The starting design is an antibody Fv, modelled with loops from both its heavy chain (HC) and its light chain (LC) against a GCN5 family acetyltransferase from the Burkholderia cepacia complex.

Target: MHFRSAVVSDLASIEELLRINGLPTEGVAEHMTNFVVAEELSAVVGCGGIEYYDNFALIRSVAVAEHARGSGLGKSIVSHLLTACRAHAVQSVCLLTTTAEEYFAGLGFVRVARHEVPPSLLASSQFQGVCPGSATAMLMAL

Starting design: VH: EVQLVQSGAEVKKPGESLRISCKGSGYNFAESYTSWVRQMPGKGLEWMGRIYPEDNDINYSPSFQGHVTLSADKSISTAYLQWSSLKASDTAIYYCARRIAGQLRGLDSWGQGTLVTVSS VL: DIQMTQSPSSLSASVGDRVTITCRASQSIGAWLNWYQQKPGKAPKLLIYAARYLESGVPSRFSGRLSGTDFTLTISSLQPEDFATYYCQQFYPRSGTFGQGTKVEIK

Backbone model:
């Protein structure tokens, strides 16, 4: 398993992985430079991305191919994203989830009311309609 | 300028009711948390609870649950701490303090404190 | 419930000394911890939020660290205005428990 920064040629593979996982693809191209991919035999089997807003970050689009699930790959992807956030002096990290609240709680995120979301993150399309209004906001202090 | 101005000192007897106030200005009161903190004479700080006035979201410390009531009036940017029946052990200074929602900051602005003395 | 155990309860130090104050959480709270300074007769003042970030206007001689459930406040070179009582506070989204406080006194 090899982790690397995404490049432009990964876009189609990332978007396909997200579609298979029922996740939005809007905004992926705009934020590609802040995506990480997990690679197995030259195939993208996992991904995750970051959007930076001042001292805050939104983790988005965390997905793992079905055959690679159960191996801790999702945790490894999130760990790489958090390392990048710390290198950018990010104070806290947010995500939105509809179905994976318990999974991210196990990684150290806590559920918060929407008014606890750092206001600069509201510029993200994820908060402007791409993610459902019923999605749970979760935060981790770095 | 952010300010929290509390109501004046109170001298009460056991069994009496009391409501003290905390008026916030210079910020969005309805969309900020207001906390109440007790400090008994010569003792440390004790978090009592907090309110988010916009949706009346209240959370109490277990030690204070059922003992006090928090409320707020958004129209006058005022939070309240209320006892239905005071005890001598309620003698303390009571602070209100604000936390900005969504900033992951602590209690960054404090009222001056209200001394409540309960004695027979 | 989360218990915050702060130590020491008091210490004596001289101007220029390095001072370290510790809080331990009874369970994991991530970095959801603040530090406050209180001088006699005054309201507390926020020093550090989220375990490590200085509040605006706080001198750089103050710093915070965490390791697991252990949190430290360090004053690298104590100044006359730093003689006060210091409190940690966890603020996990539904809680706000303070430590017992540490009184820093002139030696």
């Amino acid at each position: 398993m090899h982790f690397r920064s995404a490049v432009v040629s990964d876009l189609a593979s990332i978007e396909e992985l997200l579609r298979i996982n029922g996740l939005p693809t809007e905004g992926v191209a705009e934020h590609m430079t802040n995506f990480v991919v997990a690679e197995e035999l030259s195939a993208v089997v996992g991904c995750g991305g970051i959007e930076y807003y001042d001292n805050f970050a939104l983790i988005r689009s965390v997905a793992v191919a079905e055959h690679a699930r159960g191996s801790g790959l999702g945790k490894s992807i999130v760990s790489h994203l958090l390392t990048a956030c710390r290198a950018h002096a990010v104070q806290s990290v947010c995500l939105l989830t509809t179905t994976a609240e318990e999974y991210f709680a196990g990684l150290g995120f806590v559920r918060v009311a929407r008014h606890e979301v750092p206001p600069s993150l509201l510029a993200s399309s994820q908060f402007q309609g791409v993610c459902p209004g019923s999605a749970t906001a979760m935060l981790m202090a770095l | 300028e952010v300010q929290l101005v509390q109501s004046g000192a109170e001298v009460k007897k056991p069994g009496e009711s009391l409501r003290i106030s905390c008026k916030g200005s210079g910020y969005n009161f309805a969309e900020s948390y207001t906390s109440w903190v007790r400090q008994m004479p010569g003792k440390g700080l004790e978090w009592m609870g907090r309110i988010y006035p916009e949706d009346n979201d209240i959370n109490y410390s277990p030690s204070f649950q059922g003992h006090v009531t928090l409320s707020a009036d958004k129209s006058i940017s005022t939070a309240y701490l209320q006892w239905s029946s005071l005890k001598a052990s309620d003698t303390a200074i009571y602070y209100c303090a604000r936390r900005i929602a969504g900033q992951l900051r602590g209690l960054d602005s404090w009222g001056q404190g209200t001394l409540v003395t309960v004695s027979s | 419930d989360i218990q915050m155990t702060q130590s020491p309860s008091s210490l004596s130090a001289s101007v220029g000394d390095r001072v370290t104050i510790t809080c331990r959480a009874s369970q994991s709270i991530g970095a959801w911890l603040n530090w406050y300074q209180q001088k006699p007769g005054k309201a507390p003042k926020l020093l550090i939020y989220a375990a490590r970030y200085l509040e605006s206007g706080v001198p750089s001689r103050f710093s915070g660290r965490l390791s697991g459930t252990d949190f430290t406040l360090t004053i690298s070179s104590l100044q006359p205005e730093d003689f006060a009582t210091y409190y940690c506070q966890q603020f996990y989204p539904r809680s706000g428990t303070f430590g017992q406080g540490t009184k820093v006194e002139i030696k």

Numbering runs sequentially along each chain, not by an antibody scheme, and residues without an HC or LC label are the target's. The HC gathers around the helical residues H115 and E116, while the LC spreads over Q91, V110 and the stretch from L139 to L142. All structures and binding effects here come from calculation, with none measured in a laboratory.

Q: HC R99 forms a salt bridge with E116, the backbone of HC G102 hydrogen-bonds to H115 and E116, and LC Y92 rests on V110. What happens with HC R99T, HC G102T and LC Y92W?

A: Predicted binding is weaker, and no reliable pose emerges. Threonine cannot supply the salt bridge and may crowd the glycine's place, but the effects cannot be separated.

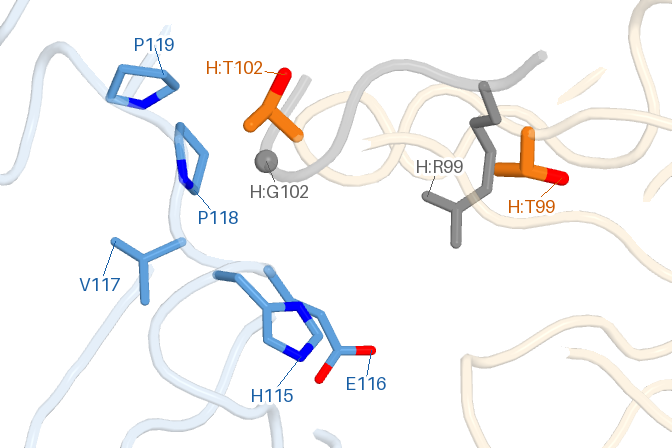
HC G102T and R99T near target H115 to P119, with old side chains gray, new ones orange and target residues blue. In every panel, a dashed line is a polar contact in that particular model; a bond that most other predictions lack is treated as absent in the text.

Q: What about HC R99A, HC G102P and LC Y92L, at the same contacts with H115, E116 and V110?

A: Computed binding goes down, again without a trustworthy pose. Alanine gives up the charge, and proline restricts the backbone and removes its amide hydrogen. Either could matter.

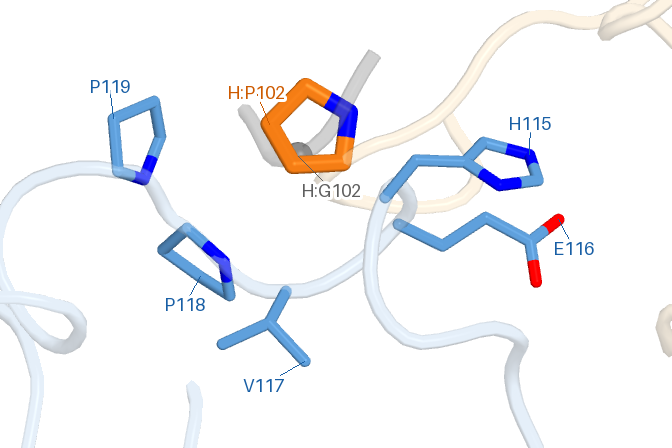
HC G102P beside target H115 to P119.

Q: HC Y52 lies against H115, LC R52 hydrogen-bonds to the L142 backbone, LC Y92 covers V110, and framework residue LC Y49 has no steady contact. How do HC Y52K, LC Y49P, LC R52I and LC Y92F fare?

A: This variant is predicted to destabilize the complex, and its placement is uncertain. Isoleucine has no side-chain hydrogen-bond donor, and proline may distort the framework.

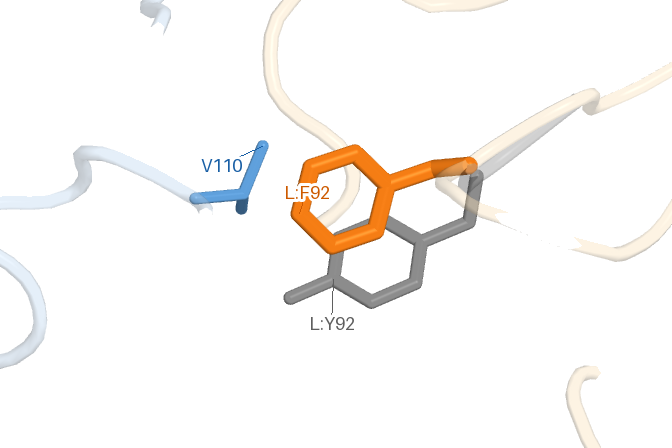
LC Y92F near target V110, with the variant overlaid on the earlier pose.

Q: HC G102 bonds to H115 and E116, LC A31 touches A141, and LC R52 reaches the L142 backbone. What follows from HC G102D, LC A31L and LC R52K?

A: Predicted affinity is lower, with no dependable pose to inspect. Aspartate would bring both bulk and a like charge toward E116, which is one possible cause.

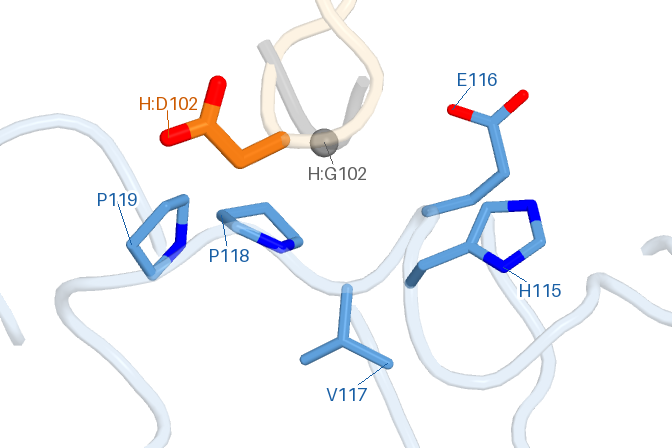
HC G102D near target H115 to P119, overlaid on the earlier pose.

Q: HC Y52 packs against H115, HC L104 against S92, and LC Y53 against Q91. Suppose we make HC Y52I, HC L104F and LC Y53R?

A: Predicted binding is weaker, and the antibody finds no convincing position. Losing the ring beside H115 or enlarging the leucine might be responsible. The starting design remains the working design.

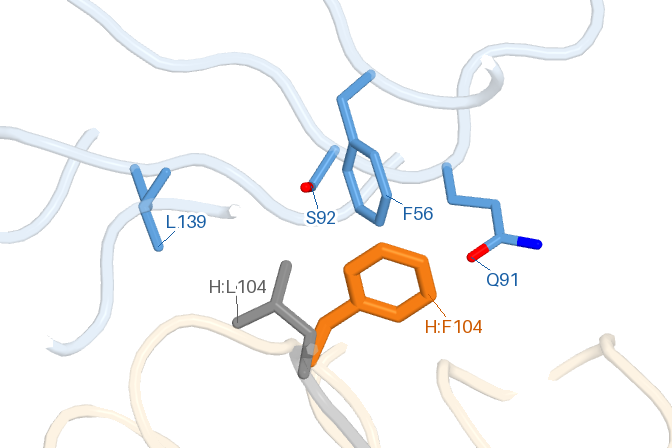
HC L104F among target F56, Q91, S92 and L139, overlaid on the earlier pose.

Q: LC G30 and LC R94 make no steady contact, while LC R52 bonds to the L142 backbone. What do LC G30N, LC R52K and LC R94E do?

A: They are predicted to stabilize the complex, and all enter the working design. LC N30 adds a hydrogen bond to the G108 backbone, LC K52 keeps the bond to L142, and LC E94 has no steady partner here. The added bond is a plausible reason, though no mutation is tested alone.

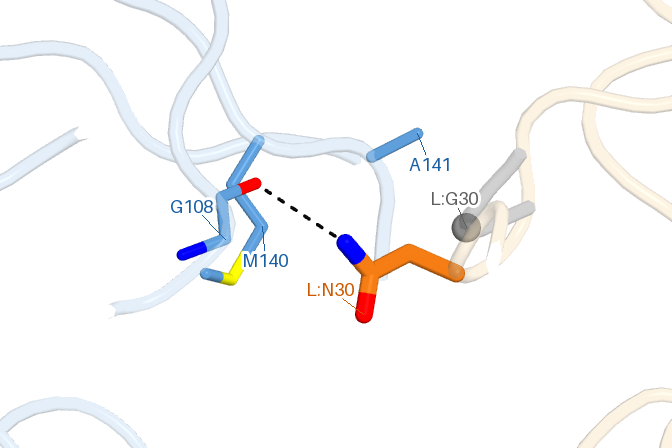
LC G30N near target G108, M140 and A141.

Q: HC D55 only grazes H115. What does HC D55E change?

A: Computed binding goes up, and the mutation is carried forward. HC E55 both hydrogen-bonds to H115 and packs against it. One extra methylene apparently brings the same carboxylate within useful reach.

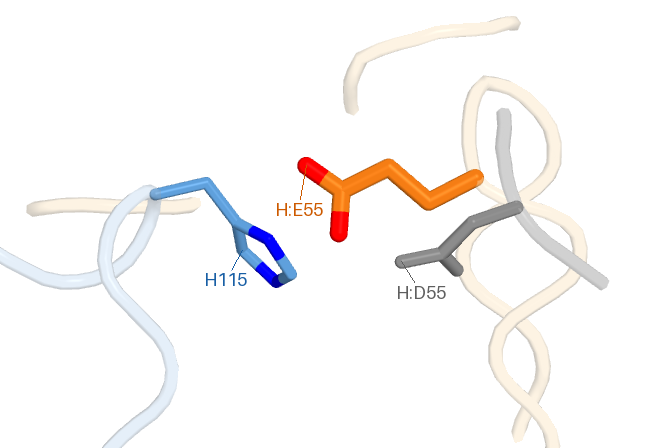
HC D55E beside target H115.

Q: In the working design, HC G102 bonds through its backbone to E116, LC N30 bonds to G108 and touches M140, and LC E94 now bonds to the A113 backbone. What of HC G102A, LC N30Y and LC E94N?

A: Predicted affinity is far lower, and no pose can be trusted. Even a methyl may be too much at HC 102, although both LC mutations also put hydrogen bonds at risk.

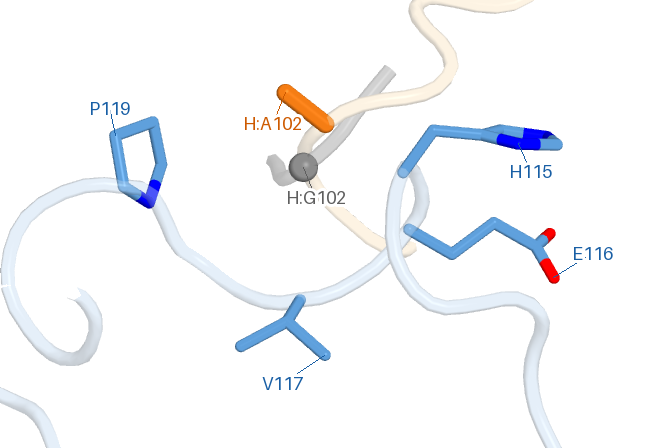
HC G102A near target H115, E116, V117 and P119.

Q: HC R99 still has its salt bridge with E116. How does HC R99Y do by itself?

A: It is predicted to destabilize the complex and is set aside. Tyrosine hydrogen-bonds to E116, but the charge pairing is gone, and HC L104 loses its packing on Q91 and S92. In this setting the neutral bond seems not to cover those losses.

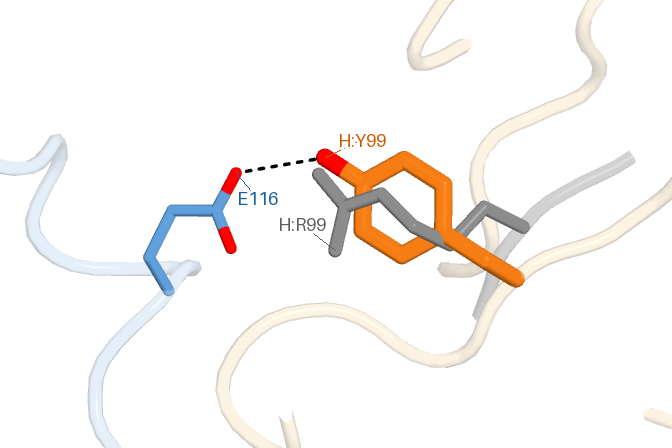
HC R99Y beside target E116.

Q: HC Y33 hydrogen-bonds to H115 and E116 and packs on both. What happens with HC Y33S?

A: Predicted binding is weaker. Serine scarcely reaches E116, HC D57 comes to lie against H115, and LC E94 sits near the like charge of E116. The tyrosine ring probably both supplies packing and carries the hydroxyl out to its partners, so it stays.

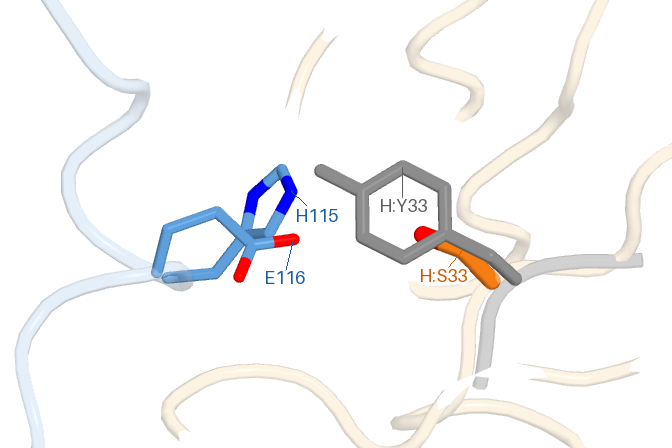
HC Y33S near target H115 and E116.

Q: HC R99 pairs with E116, LC Y53 lies on Q91, LC Y92 lies on V110, and LC S95 has no steady contact. What comes of HC R99Y, LC Y53R, LC Y92I and LC S95T?

A: Predicted binding is much stronger, and this becomes the working design. HC Y99 bonds to E116 and also packs on it. LC R53 stays against Q91 and adds a hydrogen bond to the A89 backbone, LC I92 still covers V110, and LC T95 makes no steady contact. HC A101 now touches H115, while HC L104 trades its packing on Q91 and S92 for packing on F56 and a backbone hydrogen bond with Q91.

HC R99Y lowered computed binding alone, and LC Y53R was part of an earlier losing variant. The gain therefore seems to depend on the combination, perhaps through a resettled HC CDR3 loop.

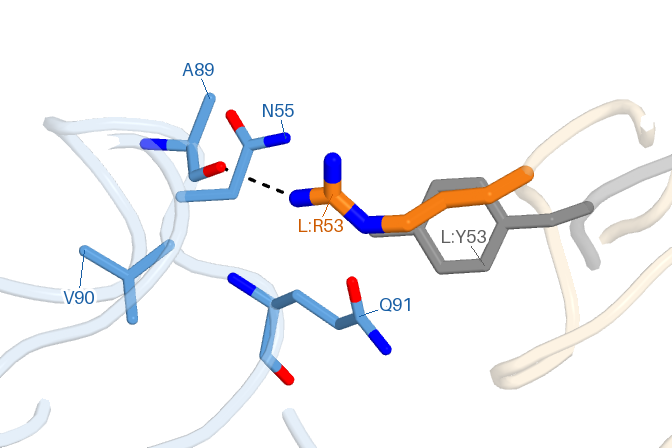
LC Y53R near target N55, A89, V90 and Q91.

Q: HC E55 holds H115, the HC G102 backbone bonds to E116, and LC P93 now rests on E116. How do HC E55D, HC G102M and LC P93V fare?

A: Computed binding goes down sharply, leaving no credible pose. Aspartate undoes the extension that helped earlier, and methionine may not fit where glycine sat.

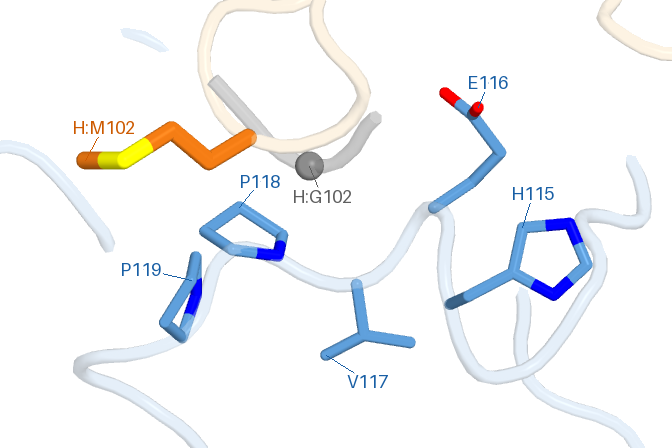
HC G102M beside target H115 to P119.

Q: LC N30 contacts G108 and M140, LC A50 touches Q91, LC R53 contacts A89 and Q91, and LC P93 touches E116. What about LC N30W, LC A50T, LC R53H and LC P93H?

A: Predicted affinity is much lower. LC W30 packs on L107 and G108 without the hydrogen bond, LC T50 moves to A141, LC H53 only brushes L142, and LC H93 lies on V110. HC R50 gains a salt bridge with E116 and HC Q103 a backbone bond with Q91, but HC L104 leaves F56 and P118, and LC A31 loses its backbone pairing with A141. The interface appears to shift, with the new contacts failing to repay the old.

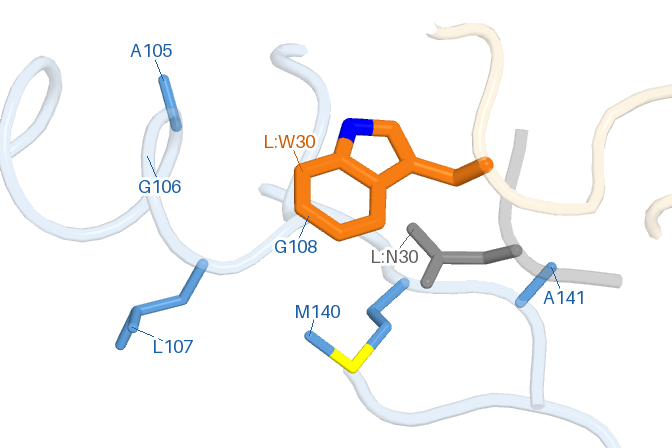
LC N30W near target A105 to G108, M140 and A141.

Q: HC A101 packs on H115, while HC E31 and LC E94 have no steady contact at this stage. What do HC E31K, HC A101G and LC E94T do?

A: They are predicted to destabilize the complex greatly, and the pose becomes unreliable. Glycine removes a methyl beside H115 and may loosen the loop, but the contacts hardly explain so large a drop.

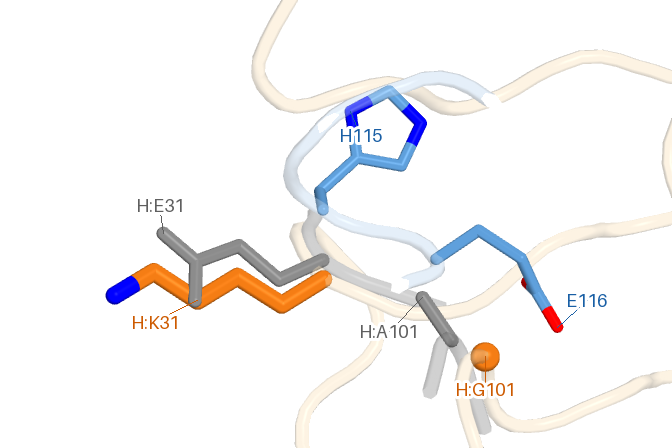
HC A101G and E31K with target H115 and E116.

Q: HC Y52 packs on H115, HC D57 grazes it, HC Y99 holds E116, and LC N30 contacts G108 and M140. What follows from HC Y52F, HC D57L, HC Y99M and LC N30R?

A: Predicted binding is far weaker, with no well-defined pose. Polar groups disappear around H115 and E116 while the asparagine by G108 is replaced, and any of these changes could contribute.

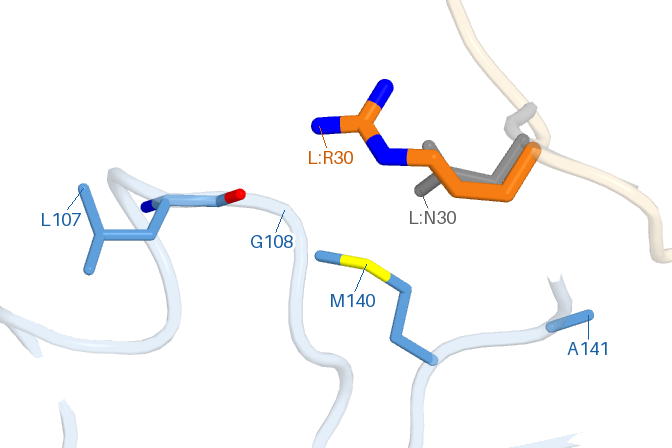
LC N30R near target L107, G108, M140 and A141, overlaid on the earlier pose.

The best design overall carries HC D55E and R99Y with LC G30N, R52K, Y53R, Y92I, R94E and S95T. Its interface is modelled with confidence, and its predicted binding is far stronger than the starting design's.

Final design: VH: EVQLVQSGAEVKKPGESLRISCKGSGYNFAESYTSWVRQMPGKGLEWMGRIYPEENDINYSPSFQGHVTLSADKSISTAYLQWSSLKASDTAIYYCARYIAGQLRGLDSWGQGTLVTVSS VL: DIQMTQSPSSLSASVGDRVTITCRASQSINAWLNWYQQKPGKAPKLLIYAAKRLESGVPSRFSGRLSGTDFTLTISSLQPEDFATYYCQQFIPETGTFGQGTKVEIK

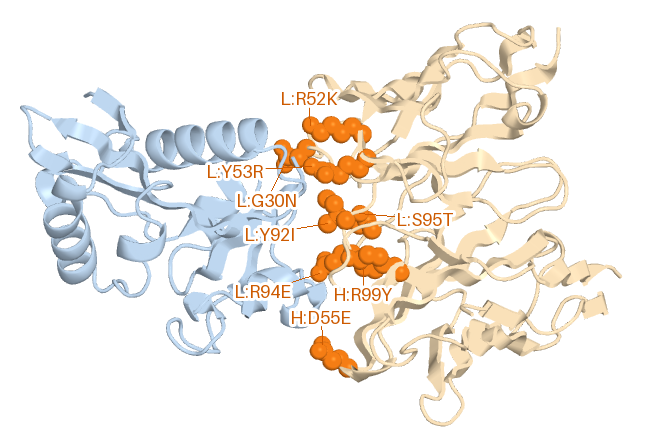
The final complex, with the target pale blue, the binder pale orange and side chains that differ from the start as orange spheres.

So what does this target want? The predictions favor surrounding H115 and E116 with side chains that both pack and hydrogen-bond. Tyrosine at HC 33 and glutamate at HC 55 have the clearest support, from single mutations. HC Y52 and HC A101 add packing, and tyrosine at HC 99 is favored over arginine only in company with the LC mutations.

Elsewhere, the predictions favor polar side chains that reach exposed target backbone: LC N30 to G108, LC K52 to L142 and LC R53 to A89. Small LC A31 pairs its backbone with A141. Nonpolar packing comes from HC L104 on F56, P118 and L139, LC W32 on V110 and L139 to A141, and LC I92 on V110.

The predictions argue against shortening HC 33 or HC 55. They also discourage any side chain at HC 102 and large ones at LC 30, since every such variant lowered computed binding, though always alongside other mutations.